# Varying a minibinder against a Microbulbifer sulfurtransferase

The target was a rhodanese-related sulfurtransferase from Microbulbifer.

Target sequence: MIKTIAEIVGPAKAQCNLVSAEEAAAIKAQAPDTLILDVREPAEAEKLKTEGSVNIPRGILEMKIGEVATSSDQPILIHCATGGRAALSAVALANMGYTNVRVIDADCESVAACLHC

Starting binder: SEAERLFKEKARLLIEYHRHAREYKRVVKTDRRRARRALREAIRALREAVRVVEEIQRVVRPDDERSQRRAEAIPILLPAHRQKLQAAERRLQ

Here is the predicted structure of the unmutated complex.
């Protein structure tokens, strides 16, 4: 009866607009007001910081996103450690009415490498 | 795949570059010897990363859709890497 993590994350990713770390960096370069959102726990972000990102842990995302997002159609790129939490977050933001959300489907090392530029 | 391995190598080198670039910025006004050392290491890492990116462009195969999509961003990103490398090399002079 309890769904596996794959049974939750798979359908969430299917609903999402997925991009690579390299595509995310190109998007940010071409639209500088893009919000880079890191939904990892603070301890994870301390160990490997994604420069230029805003860290809002998955567990408080819905309560805090309105303090950092500038509009419902602001480009938002979400990442986490491997993409699962990011996909679930993107579904939550879409349900809140954010219309321009993409998930960086890459590990956090690739994200940090590409977006520190 | 070969391209995937090279993408992982690129990520490792860019993270190394960022570490040394951050050290440079931290010490450039207080310790010129450490600053120059950090700058040399940043240049080495970035130069290697540029070479790896160029190799990705040569080896990525059309039937490797995931690597193809990642490589499509390279024309936008590679000029910026080259500019940073050139600026850092000038600063070391």
């Amino acid at each position: 009866m309890i769904k596996t993590i794959a049974e939750i994350v798979g359908p969430a990713k299917a609903q999402c607009n997925l991009v690579s770390a390299e595509e995310a960096a190109a998007i940010k370069a071409q639209a500088p007001d893009t919000l880079i959102l890191d939904v990892r726990e603070p301890a994870e972000a301390e160990k490997l910081k994604t420069e230029g990102s805003v860290n809002i842990p998955r567990g408080i995302l819905e309560m805090k996103i309105g303090e950092v997002a500038t509009s419902s159609d602001q480009p938002i790129l979400i990442h986490c450690a491997t993409g699962g939490r990011a996909a679930l977050s993107a579904v939550a933001l879409a349900n809140m009415g954010y219309t321009n959300v993409r998930v960086i489907d890459a590990d956090c090392e690739s994200v940090a490498a590409c977006l520190h530029c | 795949s070969e391209a995937e391995r090279l993408f992982k190598e690129k990520a490792r080198l860019l993270i190394e570059y960022h570490r040394h670039a951050r050290e440079y910025k931290r010490v450039v006004k207080t310790d010129r010897r450490r600053a120059r050392r950090a700058l040399r290491e940043a240049i080495r890492a970035l130069r290697e990363a540029v070479r790896v990116v160029e190799e990705i462009q040569r080896v990525v195969r059309p039937d490797d859709e995931r690597s193809q999509r990642r490589a499509e961003a390279i024309p936008i990103l590679l000029p910026a890497h080259r500019q940073k490398l050139q600026a850092a090399e000038r600063r070391l002079q």

All structures here were predicted, and every verdict on binding was computed from them rather than measured.

## 1. R70→N

Binder R70, in helix 3, lay against target S20 and E22 and formed a salt bridge with E22. Its replacement was predicted to diminish binding, so the starting design remained the parent, the best design so far. The variant had no reliable docking position. Short, neutral asparagine probably could not replace arginine's reach and charge.

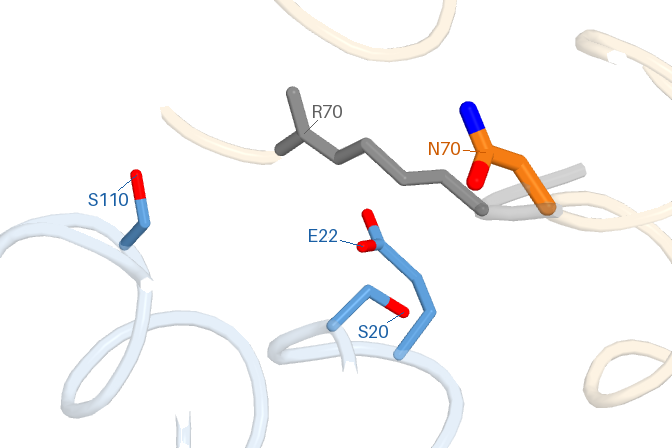
R70→N with target S20, E22 and S110; the old side chain is gray, the new one orange and target residues blue. Throughout, dashed lines are the polar contacts of just the one model drawn; the discussion ignores those that don't recur across predictions.

## 2. R69→I

The binder's neighboring R69 only grazed target E23. Isoleucine was disfavored by the calculation, and no dependable complex emerged. So faint a contact explained little, though positive charge may have helped near this acidic patch.

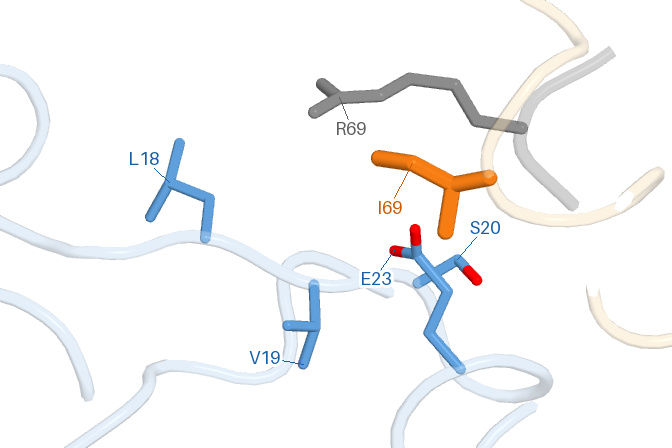
R69→I, overlaid on the parent's pose, with target L18, V19, S20 and E23.

## 3. L77→T

Further along helix 3, binder L77 rested on target E22 and A25. Predicted binding was reduced, and the binder's placement became uncertain. Smaller, more polar threonine probably covered this surface less well.

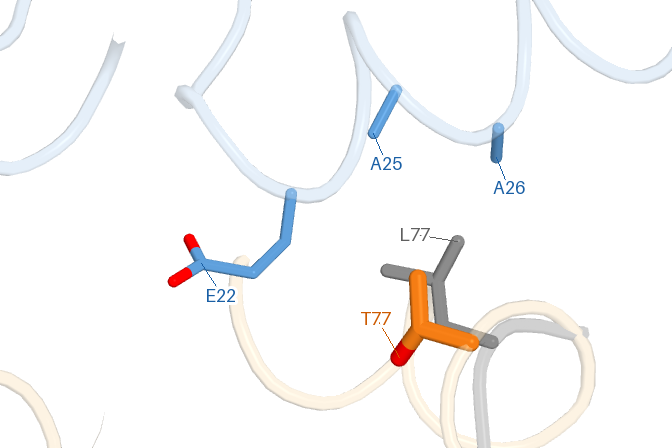
L77→T, overlaid on the parent's pose, with target E22, A25 and A26.

## 4. I15→K

In binder helix 1, I15 contacted target E109 and A113. The lysine variant came out behind in the prediction, without a convincing bound arrangement. Despite its charge, glutamate has a nonpolar stem, and that stem and the alanine may have suited a hydrocarbon partner better.

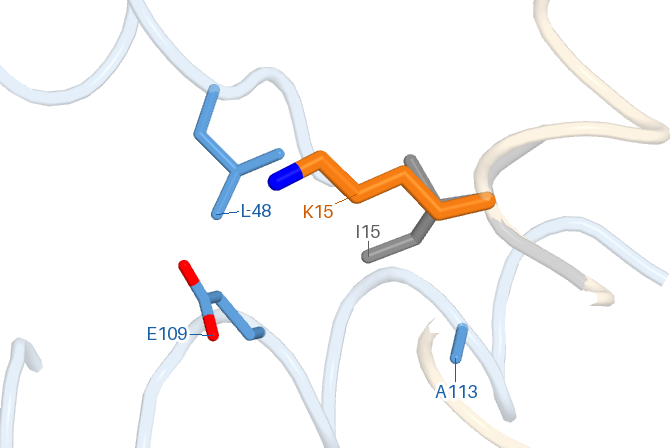
I15→K, overlaid on the parent's pose, with target L48, E109 and A113.

## 5. R69→L

Leucine took the place of binder R69 and its marginal contact with target E23. This was predicted to impair binding, and the docking was unreliable. Both branched hydrocarbons had now fared poorly here, consistent with a role for arginine's charge or polarity.

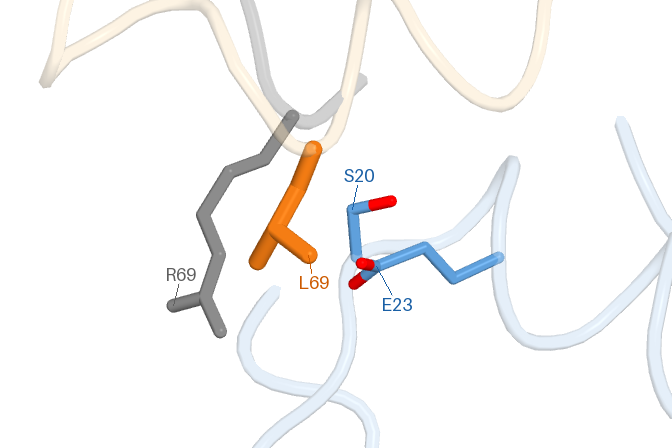
R69→L, overlaid on the parent's pose, with target S20 and E23.

## 6. L14→V

Binder L14, in helix 1, sat against target A113. The calculation disfavored valine and could not place the variant with confidence. The shorter side chain may have filled the space beside the alanine less well.

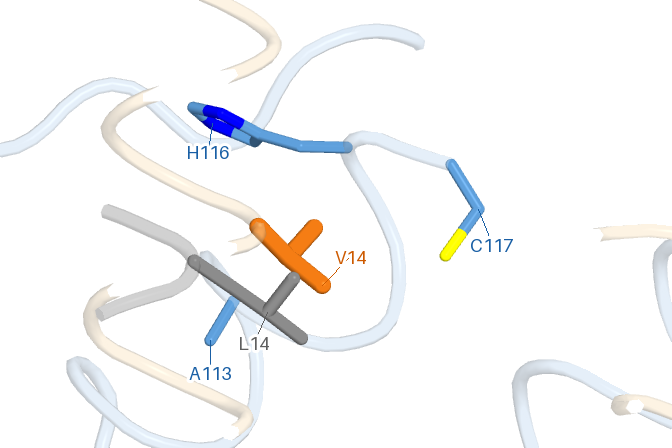
L14→V with target A113, H116 and C117.

## 7. L14→M

Methionine was tried at the same binder position, where leucine met target A113. Predicted binding was reduced, with no trustworthy model of the complex. Since methionine is long and nonpolar, its flexibility or slender shape may have been the drawback.

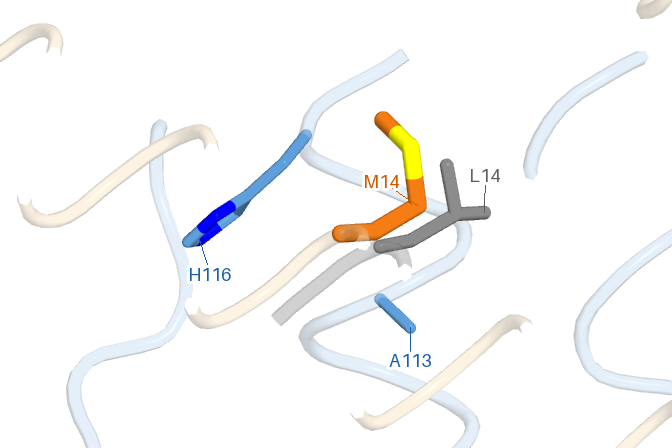
L14→M with target A113 and H116.

## 8. A73→N

Binder A73, in helix 3, pressed its methyl group against target E22. Asparagine was predicted to diminish binding, and the docking was unresolved. An alanine in contact implies a close approach, which a larger residue could have obstructed.

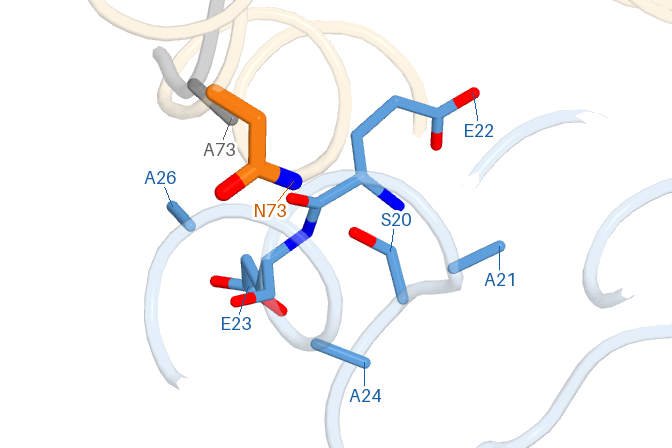
A73→N, overlaid on the parent's pose, with target S20 through A24 and A26.

## 9. A73→V

This replacement added nonpolar branches where binder A73 touched target E22. The variant came out behind in the prediction and lacked a credible bound position. With polar and nonpolar enlargements both disfavored, limited room was a likely cause, although both residues also suit helices less than alanine does.

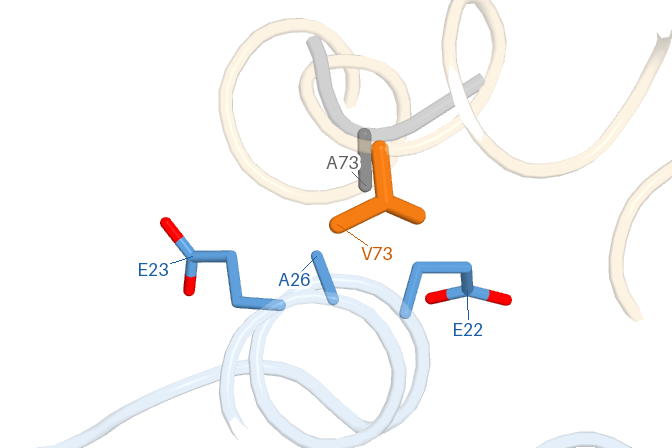
A73→V, overlaid on the parent's pose, with target E22, E23 and A26.

## 10. A11→V

Binder A11, in helix 1, scarcely reached target S110 and A113. Valine was predicted to boost binding greatly, and this variant became the parent. V11 settled against S110, while binder I15 lost its firm contact with A113. The added bulk probably filled a gap between the helices.

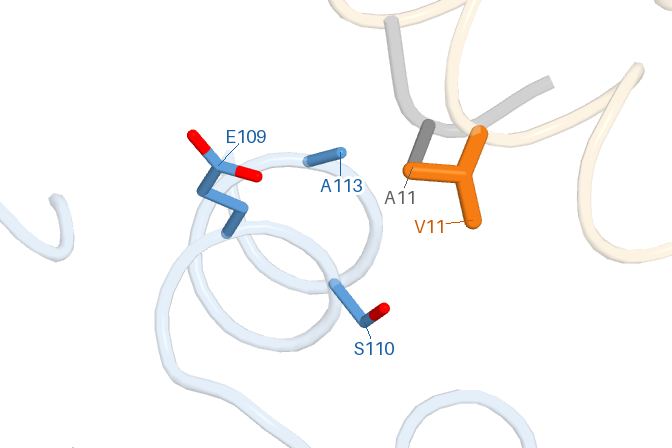
A11→V with target E109, S110 and A113.

## 11. R22→F

Binder R22, in helix 1, had no persistent contact with the target. Its replacement was predicted to impair binding, and the parent was retained. Phenylalanine found no lasting partner either, so the contacts left the result unexplained.

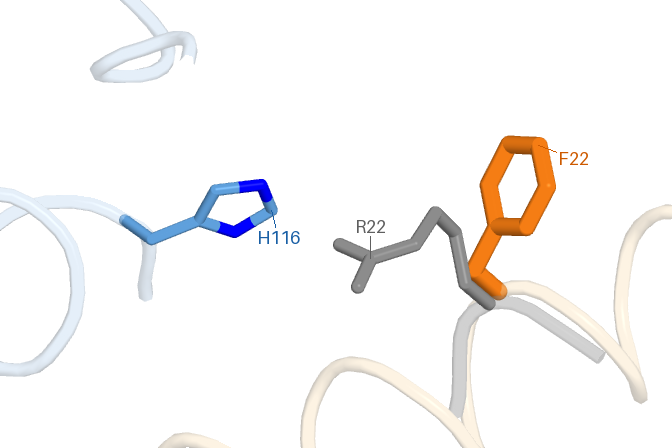
R22→F with target H116.

## 12. V11→M

Binder V11 leaned on target S110. With methionine, predicted binding was essentially unchanged, and valine stayed. M11 reached both S110 and C114, while binder I15 gained contact with target E109 and S110, and binder Y17 with target H116. However, binder F7 left target E22, and target A113 lost both its packing with binder L14 and its backbone hydrogen bond with binder H18. The gains and losses apparently balanced.

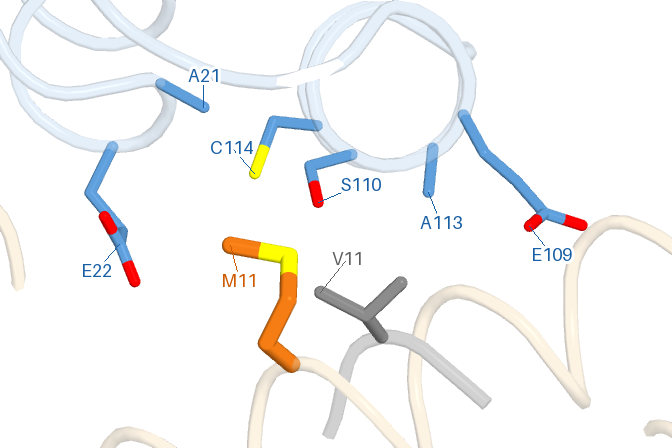
V11→M with target A21, E22, E109, S110, A113 and C114.

## 13. L14→V

Binder L14, still against target A113, was changed to valine again, now with V11 present. Predicted binding was sharply reduced. V14 still touched A113, but binder H18 lost its hydrogen bond to that residue's backbone. The shorter side chain may have altered how the helix sat. The lost bond alone was an incomplete explanation, since V11→M had also lost it without a net cost.

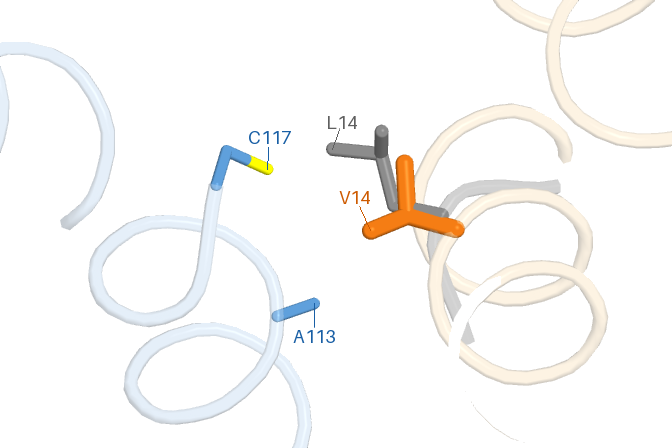
L14→V with target A113 and C117.

## 14. I15→L

In the current parent, binder I15 only brushed target E109 and A113. Leucine was predicted to improve binding and joined V11 in a new parent. L15 nestled against E109, A112 and A113, and binder V11 gained contact with A113. Leucine has the same volume as isoleucine but branches farther from the backbone, which probably fitted this surface better.

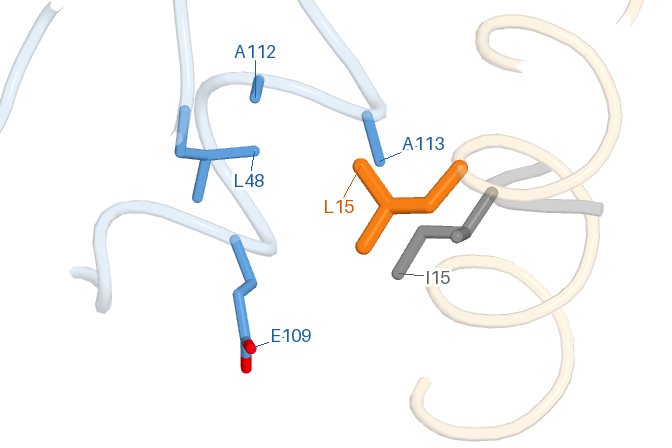
I15→L with target L48, E109, A112 and A113.

## 15. L15→Y

Tyrosine replaced binder L15, which lay across target E109, A112 and A113. The variant came out far behind in the prediction, so leucine was kept. Y15 contacted target L48 instead, and binder V11 lost touch with A113. The ring was probably too large for the site leucine had occupied.

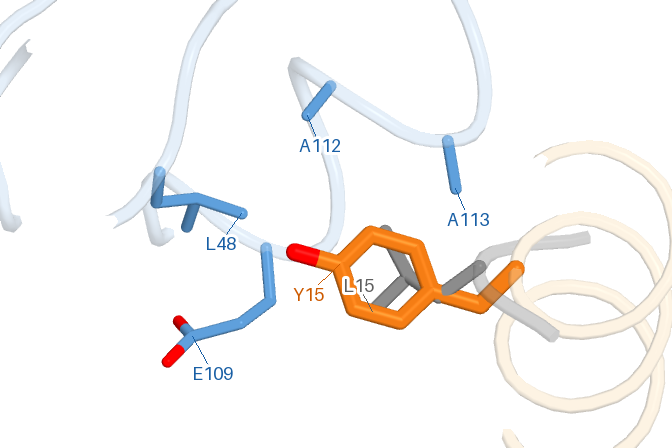
L15→Y with target L48, E109, A112 and A113.

## 16. L14→F

An aromatic ring was introduced where binder L14 met target A113. The calculation rated the variant about level with the parent, which was retained. F14 kept the A113 contact and extended to target C117. Leucine and phenylalanine both branch at the gamma carbon, perhaps supplying a breadth at that distance that valine and methionine lacked.

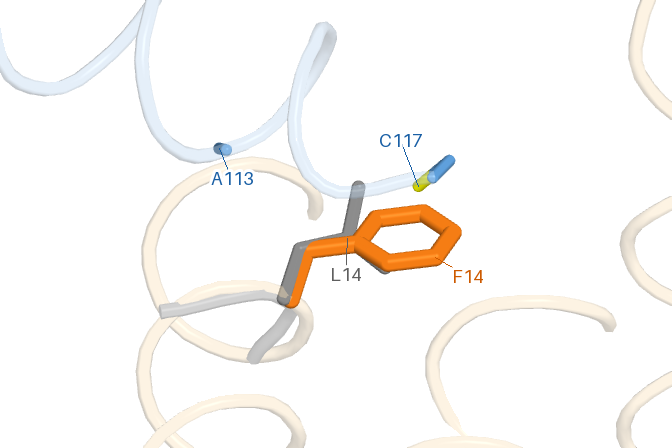
L14→F with target A113 and C117.

## 17. H18→N

Binder H18, in helix 1, touched target A113 and H116 and hydrogen-bonded to the A113 backbone and to H116. Asparagine was favored by the calculation and was carried forward. N18 hydrogen-bonded to the backbones of target A112 and C117 and lay against H116 and C117.

Elsewhere, binder Y17 gained contact with target H116, and binder R70 left target S20. Binder R22 formed a hydrogen bond to the target's K49 backbone and a salt bridge with E51. The compact amide, both a donor and an acceptor, probably matched the exposed backbone and let neighboring residues engage.

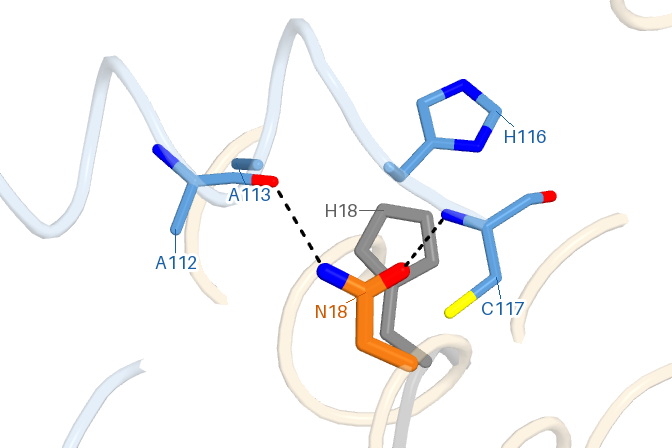
H18→N with target A112, A113, H116 and C117.

## The resulting design

The best design combined A11→V, I15→L and H18→N. Its interface was modelled with confidence, and its predicted binding was greatly improved over the start.

Final binder: SEAERLFKEKVRLLLEYNRHAREYKRVVKTDRRRARRALREAIRALREAVRVVEEIQRVVRPDDERSQRRAEAIPILLPAHRQKLQAAERRLQ

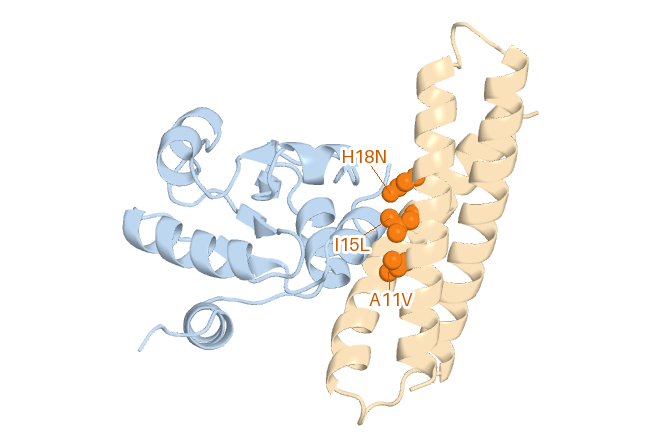
The whole final complex, with the target pale blue, the binder pale orange and side chains that differ from the start as orange spheres.

## What the predictions favored

Along the target's E109–A113 stretch, the predictions favored closely fitted nonpolar side chains from binder helix 1. Position 11 did best with valine or methionine, position 14 with leucine or phenylalanine, and position 15 with leucine. Valine or methionine at 14 and lysine or tyrosine at 15 were replacements to avoid. Near the target's C-terminus, the calculation preferred a small hydrogen-bonding amide at binder position 18. It also preferred arginine to phenylalanine at binder position 22, which ultimately paired with target E51.

Around target E22 and E23, the predictions favored keeping binder helix 3 as it began: positive R69 and R70 for salt bridges, small A73 for a close approach, and nonpolar L77 against target E22, A25 and A26. Removing either charge, enlarging A73 or putting threonine at 77 was disfavored.

Binder F7 and K10 also met target E22, I76 covered target A26 and Q30, and Y17, H81 and K84 engaged the target's H116–C117 end. These positions were never varied, so their preferences remained untested.